# Side-chain edits in a minibinder against a PTS IIB subunit

The target is the lactose/cellobiose-specific IIB subunit of the PTS system from Coriobacteriales.

Target sequence: MSSNTYQALVCCRAGVASSQMLKIKCDQVISEEGYPIETRTGTIADIDSFAGDLVITMSDLAEDLEAHAGVAHALGIRDIVNKQEIKDKLQSFLEAVGADQ

Starting minibinder sequence: SNELRRLYNRLLRALAAGDRKAALKVIEQFLEAVKRLFGDKYALLYMEAKRMANIFRRSKKKADKGDEDGKENARIAGKLFAMFAKEFVQLADN

Predicted starting complex, target first:
Amino acid sequence: MSSNTYQALVCCRAGVASSQMLKIKCDQVISEEGYPIETRTGTIADIDSFAGDLVITMSDLAEDLEAHAGVAHALGIRDIVNKQEIKDKLQSFLEAVGADQ
Amino acid sequence: SNELRRLYNRLLRALAAGDRKAALKVIEQFLEAVKRLFGDKYALLYMEAKRMANIFRRSKKKADKGDEDGKENARIAGKLFAMFAKEFVQLADN
């Protein structure tokens, strides 16, 4: 059973296009590294109903979310086209949840 | 109203040709024209387009140095900017 794939919501305060680009870059890193993470885009409004493992967003929003009771992990990306930053932060998430990827 | 459509068509040609210098010039001219025509009426749409333009500009600088990530990121940002540009053309036509 390979049902243990972490679910990530990609959203940005700025809107749909920023979220789409961030998702594209995250998916590239996930594919290249073989991370067990699935992403989908959404809006800030989706965060409260999101039952997954991780919110990936811009650094300004991530700071606000760190105190949010319903979000287990939030990653703030400073530069949405910086794949090394994305890789480092996704790796840190996986280490924090005990995954060996 | 024809100004935005002419700029949009020039943008598509520049992007298709891979001419990042020409594309950036048109992107900047397009944003100036949007501001002139609409003021602050569509501020959120404008902010999204501006973010893509800024990514395009940064990525072009890297692409001009041969950075393959810069080339890819400029292509994606250009495509996403064109999506917003098409929306503004449609708004101007109505």

All structures and effects on binding described here come from computational prediction rather than laboratory measurement.

## Step 1. E48I and R58Q

All told, the variant carrying E48I and R58Q is predicted to bind more weakly than the starting design, which remains the baseline. Both edits remove a charge from binder helix 3. Neither design can be placed reliably on the target, so contacts cannot explain the decline.

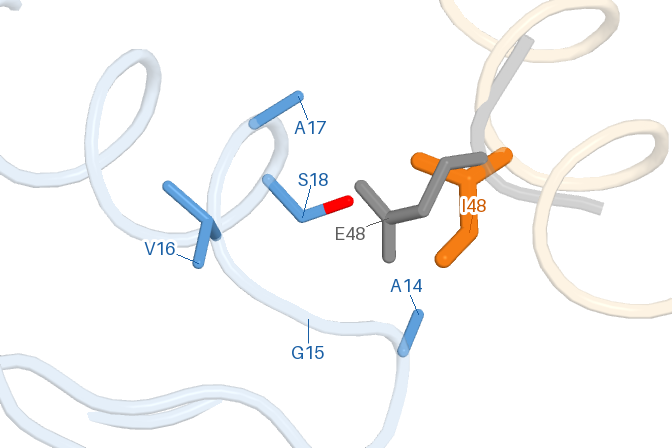
E48I beside target residues A14 to S18, with the old side chain in gray, the new one in orange and the target's residues in blue. Throughout, dashed lines are the polar contacts of just the one model drawn; only those that persist from model to model count as bonds in the text.

## Step 2. E48K

The charge reversal E48K in the binder weakens predicted binding and is dropped. Lysine puts a long, positive side chain in place of an acid, and the binding geometry stays uncertain.

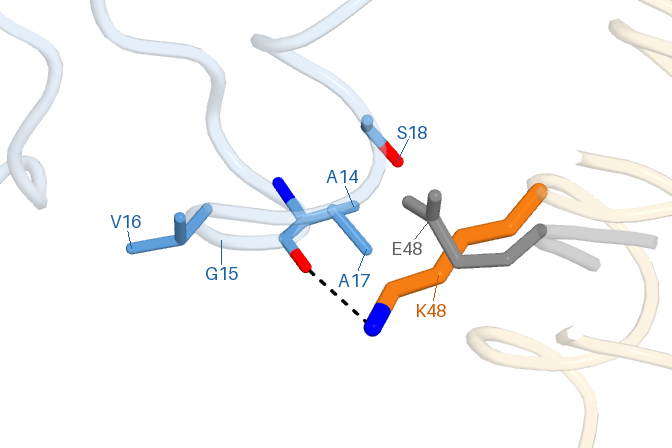
E48K with target residues A14 to S18.

## Step 3. M52L

The predicted effect of M52L on binding is neutral. Leucine keeps this helix 3 position hydrophobic while replacing a flexible chain with a branched one. No dependable arrangement of the complex emerges, and M52 stays.

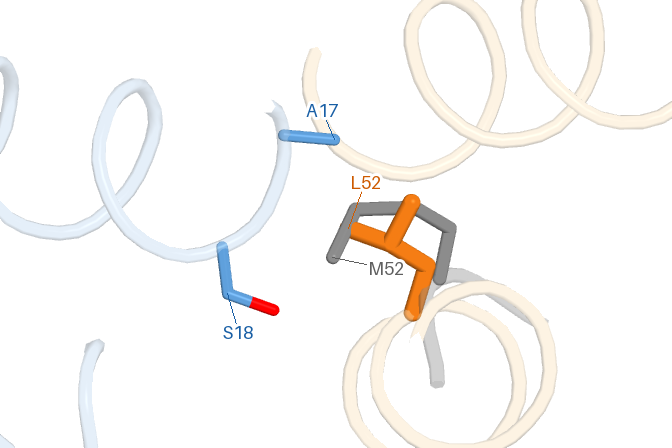
M52L with target residues A17 and S18.

## Step 4. E48T

With E48T, the binder's predicted affinity falls. Threonine is small and polar but uncharged, and the binder still lacks a settled position. Every variant so far without the acid at 48 fares worse, hinting that its charge matters. E48 is retained.

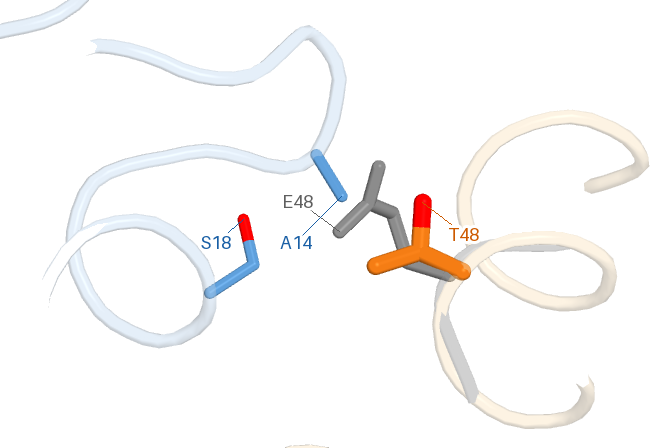
E48T near target A14 and S18, with the old binder laid onto the new pose.

## Step 5. M52Y

Overall, the M52Y variant is expected to bind more weakly, and it is set aside. A rigid aromatic ring may be harder to accommodate on helix 3 than methionine or leucine, although there is no trustworthy interface in which to check this.

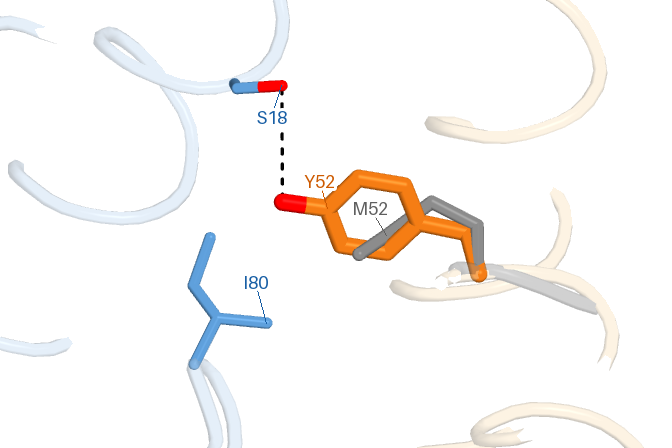
M52Y near target S18 and I80, with the old binder laid onto the new pose.

## Step 6. E72M

The helix 4 edit E72M leaves predicted binding about as it is. The uncharged methionine grazes target I24 and Q28, whereas the baseline's contacts cannot be assigned. This light touch brings no clear advantage, and the baseline stands.

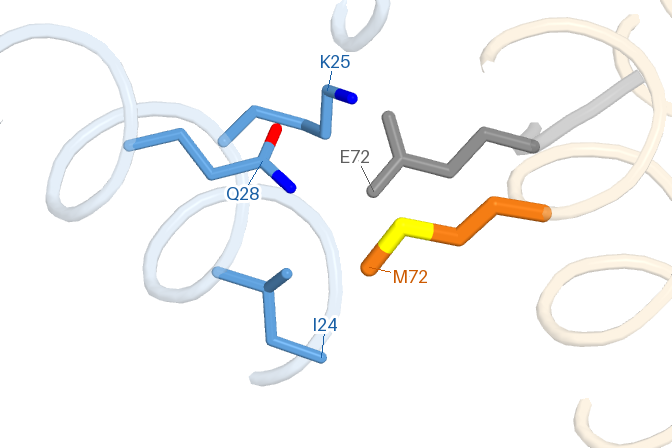
E72M with target residues I24, K25 and Q28.

## Step 7. F84V

The effect of F84V on predicted binding is strongly positive, and this variant becomes the baseline. Unlike the starting design, it takes up a defined position on the target. V84, on helix 4, only brushes target A17, so its own contact hardly explains the gain. More plausibly, the bulky phenylalanine prevents the surrounding binder surface from seating, and valine makes room.

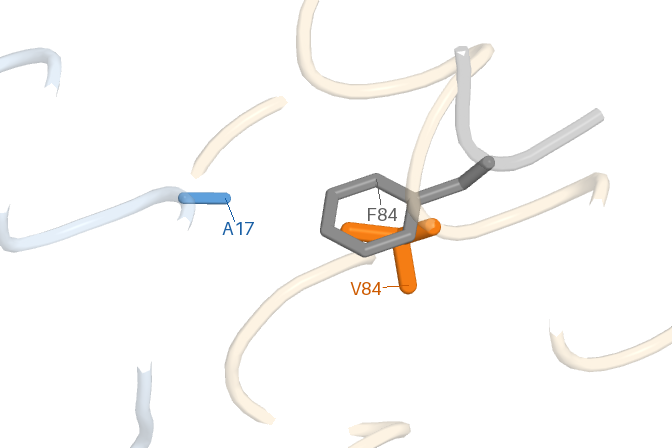
F84V with target residue A17.

## Step 8. E72A

When E72A is added to the F84V baseline, computed affinity falls. Binder E72 hydrogen-bonds to target Q28, whereas alanine has no polar side chain and keeps no lasting contact. Binder E48 also loses its packing against target S18. The missing hydrogen bond is a likely contributor, and the edit is discarded.

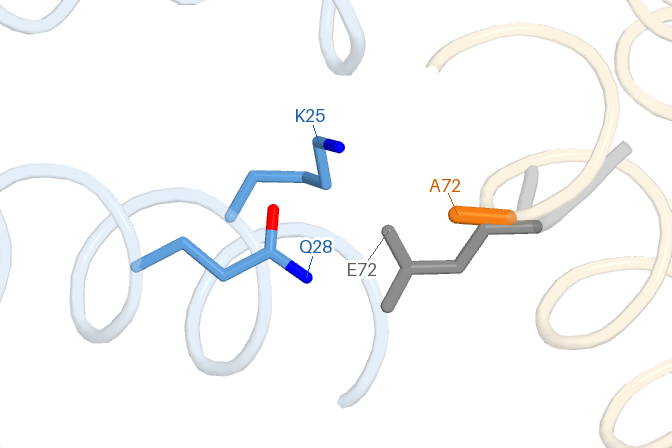
E72A with target residues K25 and Q28.

## Step 9. E48M

The E48M variant is predicted to bind far more weakly and is rejected. In the baseline, E48 lies against target A14, G15, A17 and S18, hydrogen-bonding to the backbone from G15 through S18 and to the S18 side chain. Here a target loop enters a helix, an arrangement whose exposed backbone NH groups typically welcome an anion. Methionine cannot replace those bonds, which probably explains why the binder loses its defined placement.

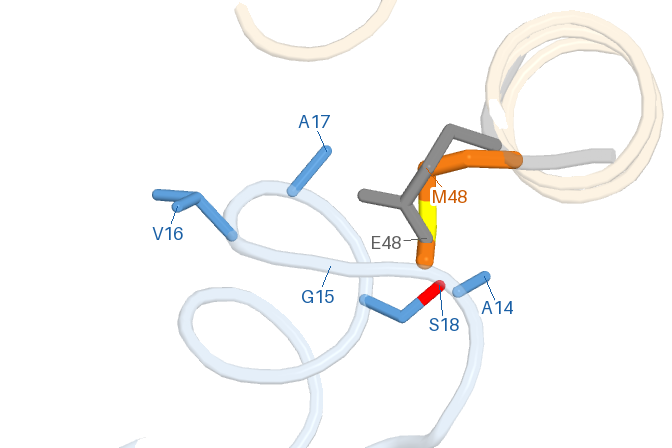
E48M near target A14 to S18, with the variant laid onto the earlier design's pose.

## Step 10. L44W

The enlargement L44W in binder helix 3 leaves modelled binding essentially unchanged. Leucine skims target R13 and A14, and tryptophan skims only A14. Binder M47 and E48 also stop packing against target A14 and A17, respectively, at no evident net cost. Position 44 appears peripheral, and leucine stays.

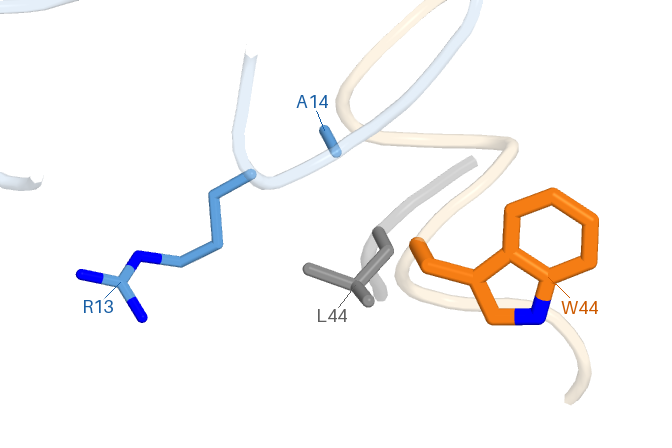
L44W with target residues R13 and A14.

## Step 11. E72D

The computed effect of E72D on binding is positive, and it joins F84V in the baseline. Aspartate preserves the hydrogen bond to target Q28 and adds a salt bridge to target K25, although binder M47 no longer rests on target A14. Shortening the side chain by one methylene seems to position the same charge better against this target helix.

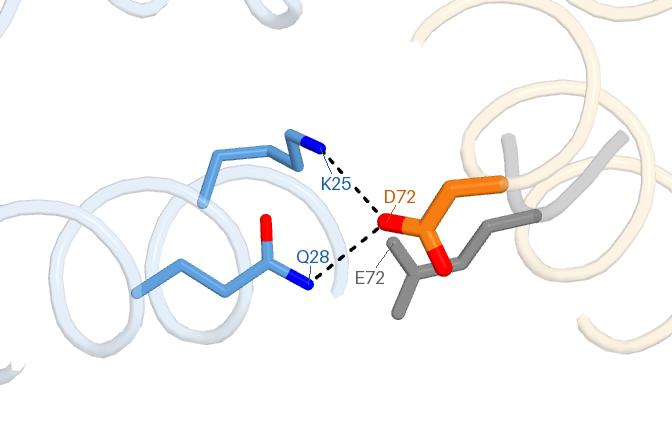
E72D with target residues K25 and Q28.

## Step 12. R58H

With R58H, the binder's predicted affinity holds steady. R58, on helix 3, forms a salt bridge with target D79, while the shorter, mostly neutral histidine makes no persistent contact. The bridge apparently contributes little, perhaps because water competes for both charges. The baseline keeps arginine.

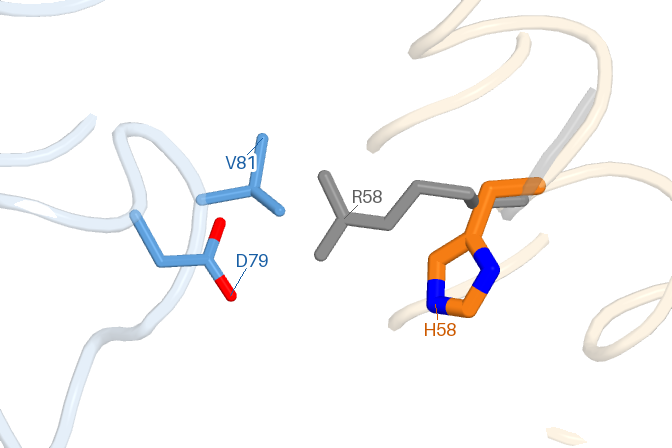
R58H with target residues D79 and V81.

## Step 13. L12K and D69E

All told, the variant with L12K and D69E is expected to bind much as the baseline does. Binder position 12, on helix 1, has no stable target contact as either residue. On helix 4, D69 lightly touches target K83, and the longer glutamate also reaches K25 and V81, but only marginally. Neither edit is carried forward.

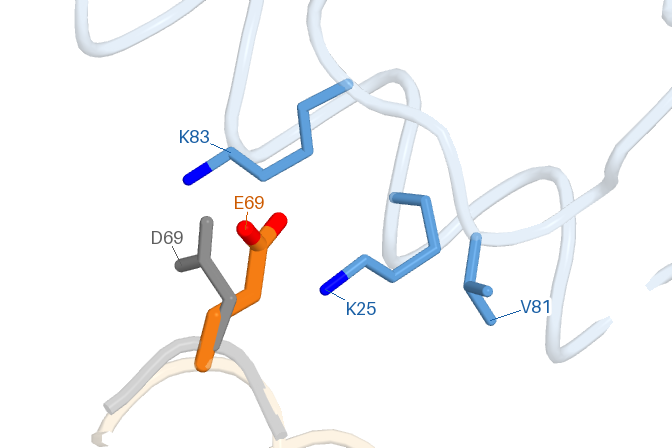
D69E with target residues K25, V81 and K83.

## Step 14. E32K and R58N

The paired binder edits E32K and R58N leave predicted binding about level, and neither is kept. Position 32, on helix 2, does not engage the target with either charge. Asparagine at 58 gives up the salt bridge to target D79, as histidine does, again suggesting that this pairing is dispensable.

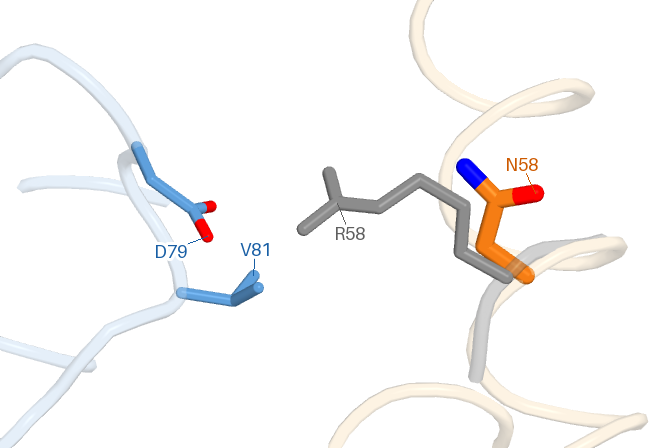
R58N with target residues D79 and V81.

## Step 15. L45K and E48D

The joint effect of L45K and E48D on predicted binding is positive, and both helix 3 edits enter the baseline. K45 makes a glancing contact with target A14, where leucine has no steady one. D48 retains hydrogen bonds to the target backbone at V16, A17 and S18 and to the S18 side chain. It gives up the G15 backbone bond and the packing against S18, which binder M52 now contacts. A shorter acid may let the helix settle more snugly, but neither edit is tested alone, so the credit cannot be divided.

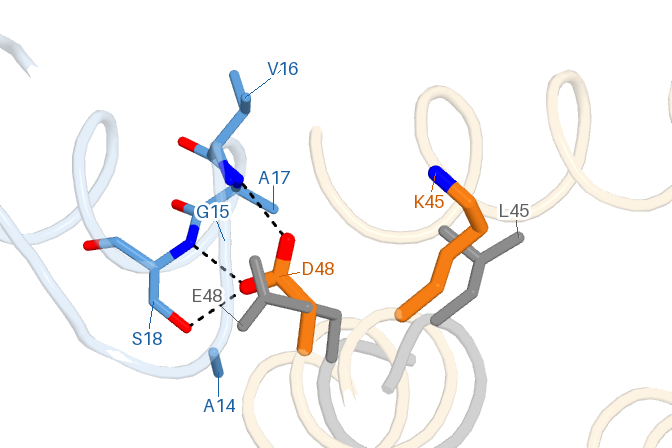
E48D and L45K with target residues A14 to S18.

## Step 16. D48F

Once the binder is modified by D48F, its computed affinity falls steeply, and the edit is rejected. Phenylalanine brings bulk and no acceptor for the hydrogen bonds that D48 makes along target V16 to S18. The complex loses its defined geometry, as with methionine, supporting the inference that this site needs an acid.

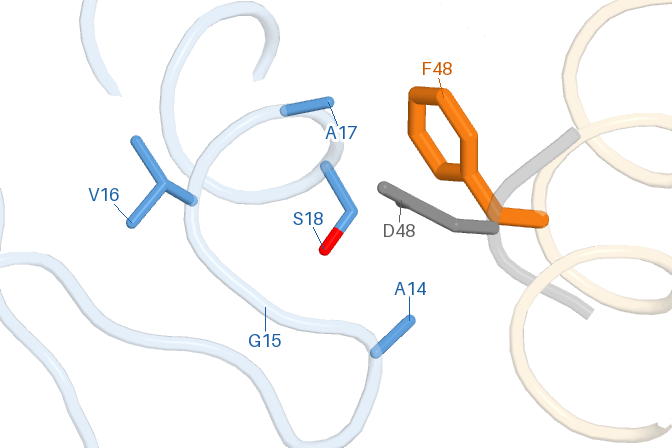
D48F with target residues A14 to S18.

## The resulting design and the target's preferences

The best design is that of step 15, carrying L45K, E48D, E72D and F84V. It is predicted to bind far better than the starting design, through a confidently modelled interface.

Final sequence: SNELRRLYNRLLRALAAGDRKAALKVIEQFLEAVKRLFGDKYALKYMDAKRMANIFRRSKKKADKGDEDGKDNARIAGKLFAMVAKEFVQLADN

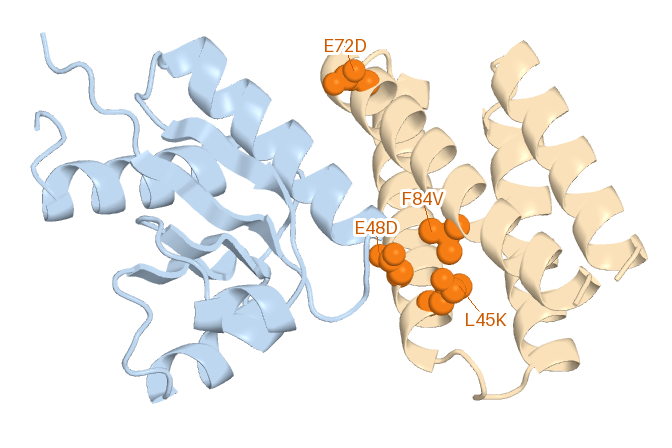
The final complex, with the target in pale blue, the binder in pale orange and side chains that differ from the start as orange spheres.

The predictions favor, above all, an acid at binder position 48 facing the target backbone at V16 to S18, and a compact residue such as valine at 84 beside target A17. Aspartate at 48, accompanied by K45, fares best, and binder R51 adds a hydrogen bond to target S18. A short acid is also favored at 72. In the final model, D72 keeps its bond to target Q28 but not the salt bridge to K25, which hydrogen-bonds to binder N73.

Between these polar sites, the modelled interface is largely hydrophobic. Binder M52, I55, I76 and L80 gather around target M21, while binder M83 covers target V16 and A17. Of these, only position 52 is varied, and only in the starting design, where leucine is tolerated and tyrosine is disfavored.

Edits at binder positions 12, 32, 44, 58 and 69 make little predicted difference. What the predictions advise against is phenylalanine at 84, trimming 72 to alanine and, most consistently, replacing the acid at 48.